Interviewer: The target is bifunctional epoxide hydrolase 2 from Ascaridoidea nematodes, possibly just one domain of it: MVYKAWADLEKGKTTVKKNNNIFLSFLDRNPELREEIQKGMTSPYVLSIFNNMVEDANFAIAVPNIRNAGFRTAILTNNAFQDERRQRSIRLENAIKVHDAVIESCRIGYRKPEKEIYLIAASQLNVEPKECIFIDDLEENCKGAQEVGMTAIQENGNDSLSVIKELEKLLDHKLL

The starting binder is a nanobody, numbered sequentially along its chain: EVQLVESGGGLVQAGGSLRLSCVASGINFSLYFMAWYRQPPGNERDWVATINLDRIEYADSVKGRFTVSRDNAKNTLYLQMNSLEPEDTATYYCWDEIKRIWGQGTLVTVSS

Predicted complex (target, then binder):
């Protein structure tokens, strides 16, 4: 059903191209579910959802400063393959070059908030979860990080400045 | 840093077999999240197979003919290719899913 198809998409079992008609057809038959998805979930088109945090101007400044202060950084994203070629996932091109690791659910086969994806991220950064600060806009993803021992900061309403100020306190470094 | 070097490509007749190797070198390398891609002449790279921990997946076009395996003691990823067809002609690359590193590639040519 919709949640299975969504999970399969984010675990790399299928692609946006293969699922687009099935997902849209299901939402057309279930208008009340569409309303619930629009309130608190991503759109039926995966491509439109993943643009926000990776392209943030404040994080574009803060990330290099975090790294210059001696910390490691990674992108940890629930993402999808565009098509069966698996050449392209949803837009990460510019952010990839500045981080120590980029962990995409579709390439790894685990998704947030499953504990495995957080543990894989910490392992790739060669740190323990208790040494990690996890930042995400979704409460469930932040809870998943906390369950493996990470500190989590939820970004509410695209307020990246508030998150960065909290990071400055936790890291004891100026980031902007 | 981390390097991936493919080998084992060559010319083979349709119906034949080849075994490709991808040797990894570098500190803190693991073969747990790896993939094979191929680039046919004049085309984009296409996904062939993925090995994520214990989970192995294949593109529909190679399922049943190709097998991925790894030998962590040798830091080597393998692609066994059987029942080769002319459409399998490509440069084959190994790929680290997490560090996002390509190998140099090895050319496979399948003649009819």
């Amino acid at each position: 059903m919709v949640y299975k198809a969504w999970a399969d998409l984010e675990k790399g079992k299928t692609t946006v191209k293969k699922n687009n008609n099935i997902f849209l057809s299901f939402l057309d038959r279930n208008p009340e579910l569409r309303e619930e998805i629009q309130k608190g979930m991503t759109s039926p088109y995966v491509l439109s959802i993943f643009n926000n945090m990776v392209e943030d101007a404040n994080f574009a400044i803060a990330v290099p400063n975090i790294r210059n202060a001696g910390f490691r950084t990674a992108i940890l994203t629930n993402n999808a393959f565009q098509d069966e070629r698996r050449q392209r996932s949803i837009r990460l091109e510019n952010a990839i070059k500045v981080h120590d690791a980029v962990i995409e659910s579709c390439r790894i086969g685990y998704r947030k908030p499953e504990k495995e994806i957080y543990l894989i991220a910490a392992s790739q950064l060669n740190v323990e979860p208790k040494e990690c600060i996890f930042i995400d806009d979704l409460e469930e993803n932040c809870k998943g990080a906390q369950e493996v021992g990470m500190t989590a900061i939820q970004e509410n309403g695209n307020d990246s400045l508030s998150v960065i100020k909290e990071l400055e306190k936790l890291l004891d470094h100026k980031l902007l | 840093e981390v390097q991936l070097v493919e080998s084992g490509g060559g010319l083979v007749q349709a119906g034949g077999s080849l075994r490709l190797s991808c040797v990894a070198s570098g500190i803190n390398f693991s073969l747990y999240f790896m993939a094979w891609y191929r680039q046919p002449p004049g085309n984009e790279r296409d996904w062939v197979a993925t090995i994520n921990l214990d989970r192995i997946e294949y593109a529909d076009s190679v399922k049943g003919r190709f097998t991925v395996s790894r030998d962590n003691a040798k830091n080597t990823l393998y692609l066994q290719m059987n029942s080769l067809e002319p459409e399998d002609t490509a440069t084959y690359y190994c790929w680290d899913e997490i560090k996002r590193i390509w190998g140099q590639g090895t050319l496979v040519t399948v003649s009819s």

Where does it sit?

Designer: On a target surface combining an arginine-rich loop (R85, R86, R88), a strand from A101 to E104, and helices bearing I96, R107, I108, I120 and Q124. All structures and binding changes here are computed, not measured. Each candidate is compared with the template, the best design so far.

Interviewer: Do N52D, L53M and K99S together strengthen binding?

Designer: No, predicted binding gets weaker. In the template's CDR2, N52 hydrogen-bonds to the backbone of target R107 and I108, and L53 rests against target Y110. K99, in CDR3, only grazes target Q124. Aspartate lacks asparagine's hydrogen-bond donor, which may matter, but the candidate has no reliable pose to check.

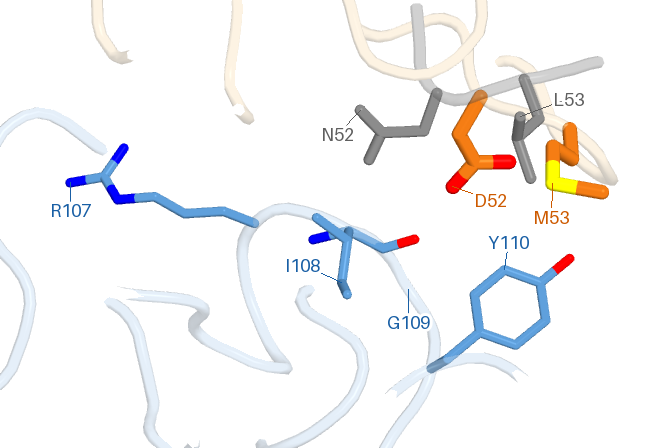
N52D and L53M near target R107, I108 and Y110, with old side chains gray, new ones orange and target residues blue. Dashes in these pictures mark polar contacts in a single prediction; some don't hold up in repeat predictions, and the text doesn't count them.

Interviewer: Does E97F make the binder stick better?

Designer: No, it makes predicted binding worse. E97, in CDR3, forms a salt bridge with target R107. Phenylalanine removes the charge and adds bulk, either of which could explain why no convincing pose emerges.

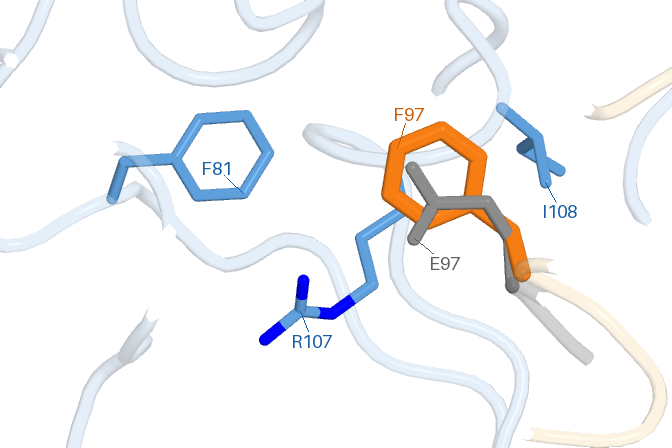
E97F beside target F81, R107 and I108.

Interviewer: Assume N52F, E97T and I98F are introduced. Is binding predicted to drop?

Designer: Yes, it is. They remove N52's hydrogen-bonding amide and E97's charge, and put a ring where CDR3's I98 fits against target I108 and Q124. The pose is uncertain, and no single mutation can be blamed.

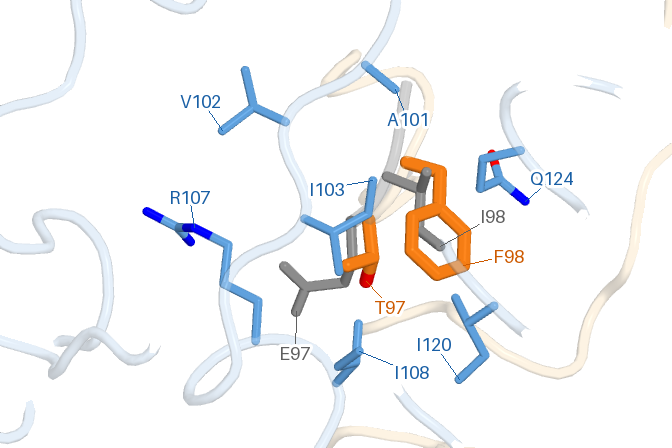
I98F and E97T near target V102, R107, I108 and Q124.

Interviewer: What are N52I, L53V and E97H likely to do?

Designer: Diminish binding, the prediction says, again without a dependable pose. Isoleucine's side chain cannot hydrogen-bond to the target backbone, valine has less reach toward target Y110, and histidine offers target R107 no negative charge. Any could contribute.

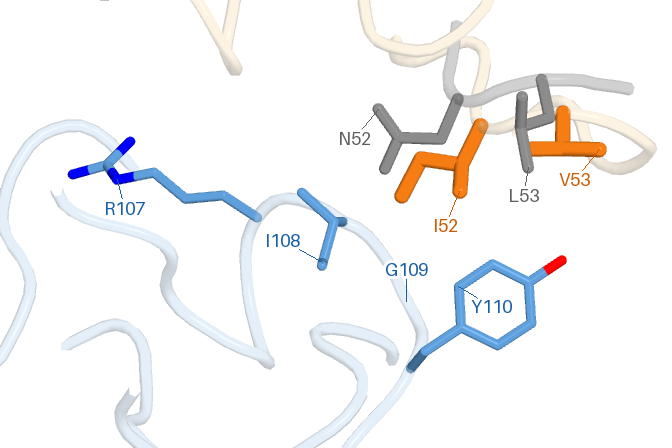
N52I and L53V beside target R107, I108 and Y110.

Interviewer: Do E57R and R100Q render the binder less effective?

Designer: Yes, it is predicted to bind less well. The template has salt bridges from CDR2's E57 to target R86 and from CDR3's R100 to target E104. Both partners are replaced, and the new R57 might repel target R86, though the pose is too uncertain to tell.

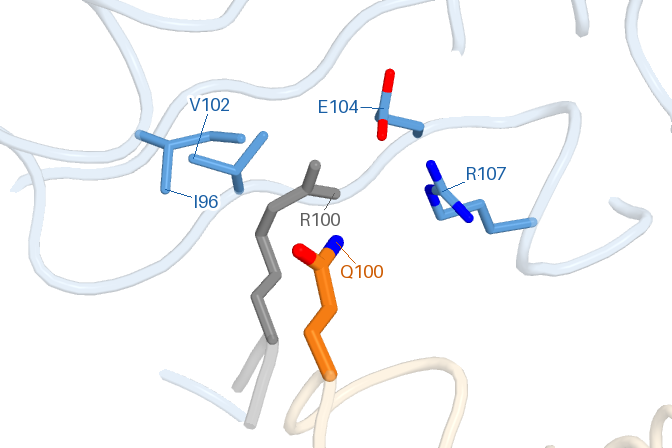
R100Q among target I96, V102, E104 and R107.

Interviewer: Do F33Y and E97R weaken binding?

Designer: Yes, in the prediction they do. F33, in CDR1, lies against target I108 and I120. Tyrosine brings a hydroxyl to that greasy patch, while R97 would face target R107 with a like charge. Both are plausible costs, but no trustworthy pose separates them.

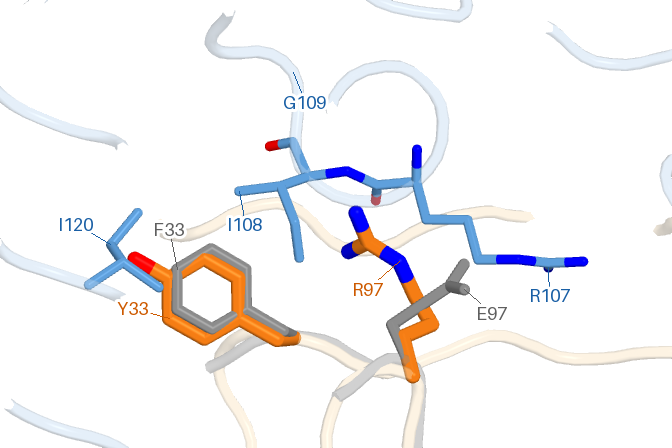
E97R and F33Y laid onto the template's pose, near target R107, I108 and I120.

Interviewer: Do N52Q, K99R and R100Y strengthen binding?

Designer: No, computed binding gets weaker. Glutamine keeps N52's amide but lengthens its reach, perhaps overshooting the target backbone. R99 stays positive, and Y100 gives up the salt bridge to target E104. With no settled pose, the cause remains open, so the starting design is still the template.

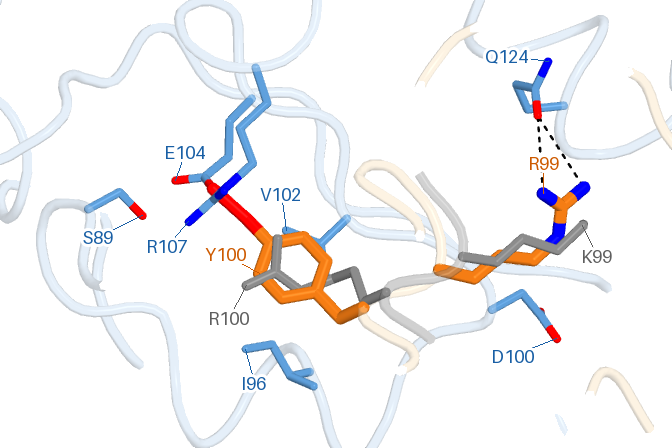
R100Y and K99R near target I96, V102, E104, R107 and Q124.

Interviewer: Does the binder stick better with S30N, I56L and R100Y?

Designer: Yes, predicted binding improves. R100 paired with target E104 but sat near the like-charged target R107. Y100 hydrogen-bonds to both and keeps the packing against target I96 and V102, so it may relieve repulsion. CDR1's N30 just brushes target Q124, and position 56 in CDR2 makes no steady contact either way. Elsewhere, binder R55 gains a hydrogen bond to the backbone of target I108, while L53 leaves target Y110. Credit cannot be divided here, and all three mutations enter the template.

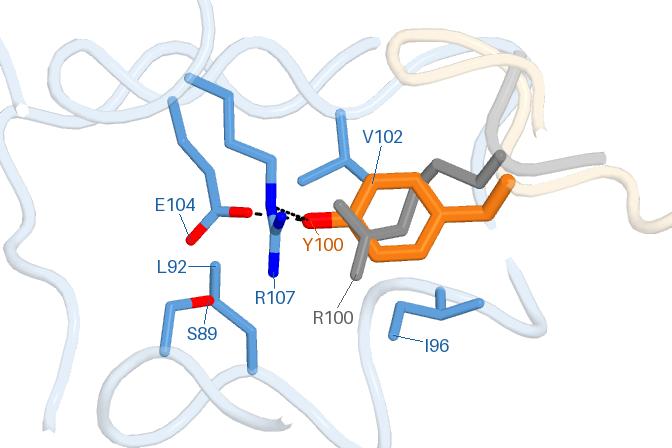
R100Y among target I96, V102, E104 and R107.

Interviewer: Suppose F33L is introduced. Is binding predicted to drop?

Designer: Yes, a drop is predicted, and the pose becomes unreliable. In this template F33 covers target I108, I120 and Q124. Leucine is also hydrophobic, so the patch probably needs the ring's broad, flat surface.

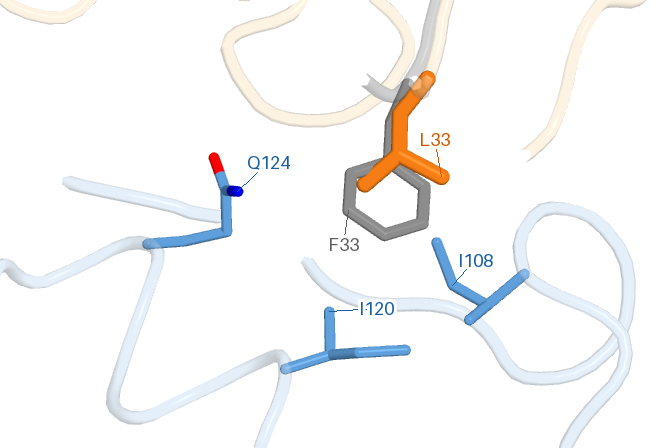
F33L beside target I108, I120 and Q124.

Interviewer: What's Y32D likely to do?

Designer: Enhance binding greatly, according to the prediction. Y32, in CDR1, had no steady contact, and D32 merely skims target Q124, so its own contacts don't explain the gain. However, binder W95, Y100 and W102 now all pack against target R88, and aromatic rings suit arginine's flat, charged end. The mutation may help the binder seat differently. D32 joins the template.

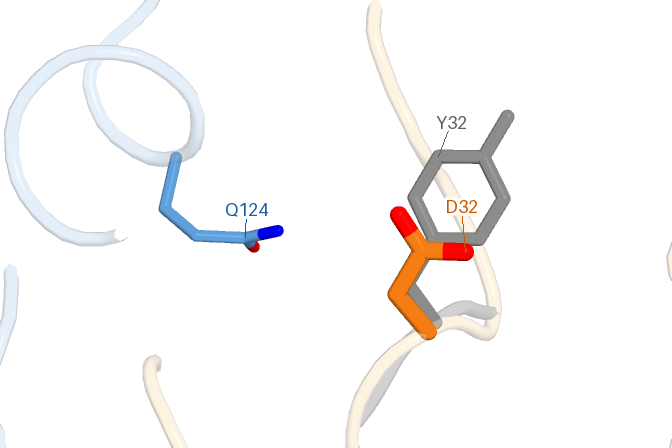
Y32D near target Q124.

Interviewer: Do F33V and E97D render the binder less effective?

Designer: Yes, far less effective in the prediction, with no credible pose. Valine offers even less surface than leucine for target I108 and I120. D97 keeps the charge on a shorter side chain, where E97 now only grazes target V102 and R107. I suspect the lost ring, but this pair doesn't isolate it.

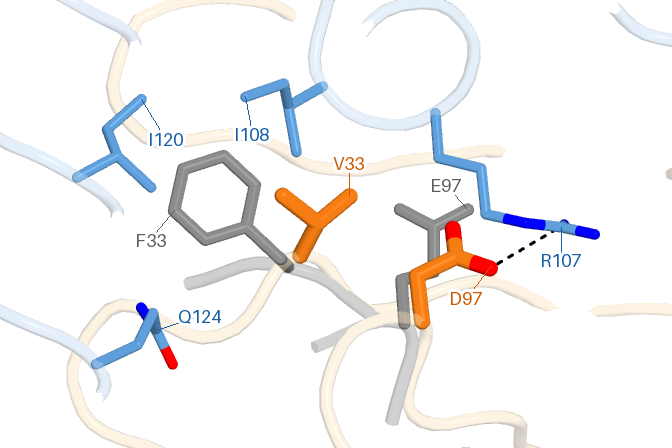
F33V and E97D near target R107, I108, I120 and Q124.

Interviewer: Do F33Y, E57D and K99R weaken binding?

Designer: Yes, modelled binding weakens. Y33 still packs against target I108 and I120 but loses Q124. D57 retains the salt bridge to target R86, and R99 turns a glancing contact with target Q124 into a hydrogen bond. Binder R55 loses its bond to target I108. The added hydroxyl may fit poorly, though the contacts single out no cause. The template stays.

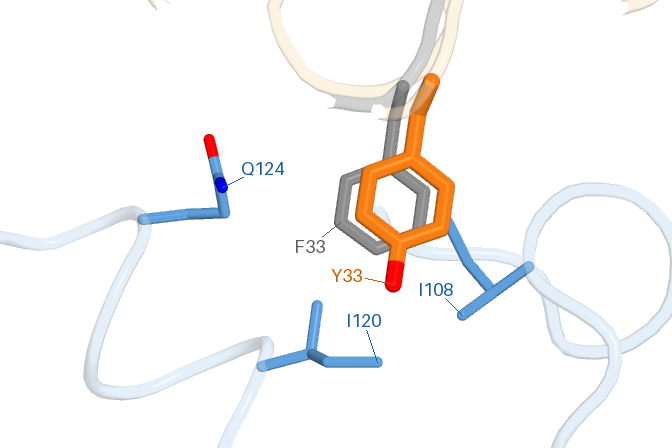
F33Y beside target I108, I120 and Q124.

Interviewer: Does Y100R, on its own, strengthen binding?

Designer: No, predicted binding gets much weaker. Arginine restores the salt bridge to target E104, and binder E97 regains its own with target R107. But R100 again sits near that positive R107 and lacks tyrosine's contact with target R88, while binder W95 loses its packing against both arginines. This isolates tyrosine's value: a neutral ring apparently suits these positive surroundings better than extra salt bridges.

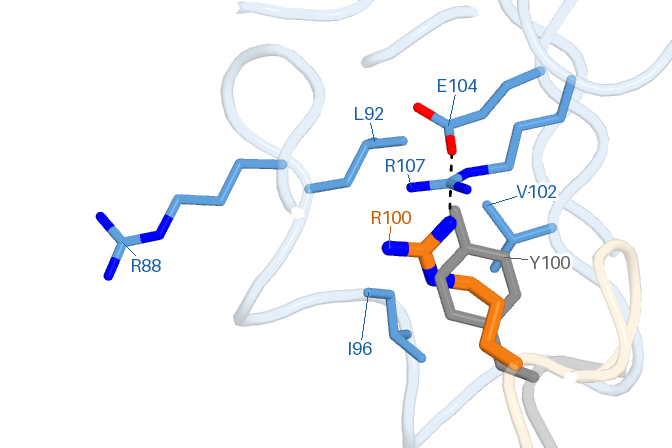
Y100R among target R88, I96, V102, E104 and R107.

Interviewer: Do R55K and K99R make the binder stick better?

Designer: Yes, computed binding improves. In CDR2, K55 gives up R55's hydrogen bond to the backbone of target I108 and has no steady contact. R99, with more donors than lysine, bonds to both the backbone and side chain of target Q124. Binder Y100 also gains packing against target L92 and E93. Those gains may outweigh the loss, though neither mutation appears alone. Both go into the template.

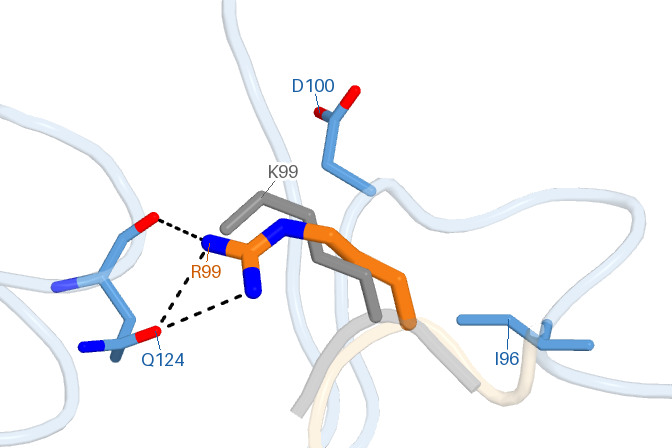
K99R near target I96, D100 and Q124.

Interviewer: Assume D32E and I98R are introduced. Is binding predicted to drop?

Designer: Yes, sharply. E32 loses D32's faint contact with target Q124. R98 still packs against target I103 and Q124, and hydrogen-bonds to the latter, but I98's backbone bond with target V102 disappears. Binder F33 also leaves target Q124, and W95 leaves target R88 and R107, although E97 regains its salt bridge. A long, charged side chain may unseat CDR3, but D32E could share the blame. Neither is kept.

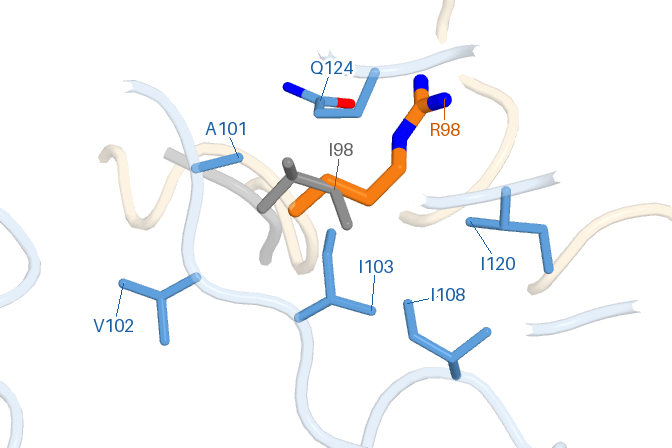
I98R among target V102, I103, I108 and Q124.

Interviewer: Which design comes out best overall?

Designer: The one carrying S30N, Y32D, R55K, I56L, K99R and R100Y. It is predicted to bind far better than the start, with moderate confidence in the modelled interface: EVQLVESGGGLVQAGGSLRLSCVASGINFNLDFMAWYRQPPGNERDWVATINLDKLEYADSVKGRFTVSRDNAKNTLYLQMNSLEPEDTATYYCWDEIRYIWGQGTLVTVSS

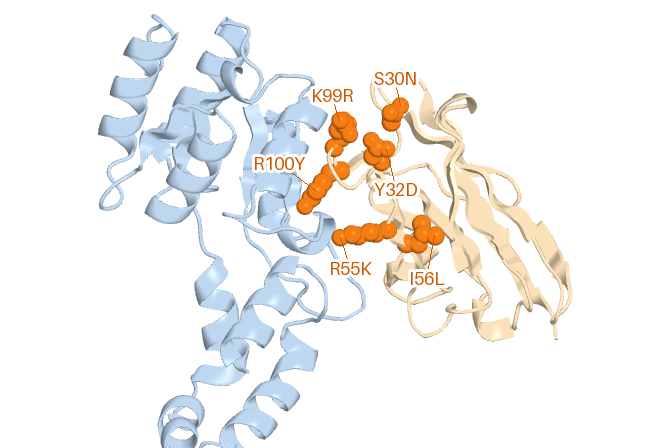
The final complex, target pale blue and binder pale orange, with side chains that differ from the start as orange spheres.

Interviewer: So what does this target want from a binder?

Designer: The predictions favor aromatic packing framed by polar contacts. That means phenylalanine at binder position 33 over target I108 and I120, tyrosine at 100 against target I96 and V102 and bonded to E104, and tryptophans at 95 and 102 against target R88. Aspartate beats tyrosine at binder position 32, apparently indirectly.

The best model also has binder I98 along the target's strand, R99 bonded to target Q124, and N52 bonded to the backbone of target R107. Binder E44 and D46 pair with target R85, and E57 with target R86, while framework Y37 and W47 hold that same loop.

The predictions argue against shrinking binder F33 or placing arginine at 100. Candidates changing binder N52, E97 or I98 all fare worse too, though mostly in combinations. And an added salt bridge seems a poor trade when aromatic packing is lost with it.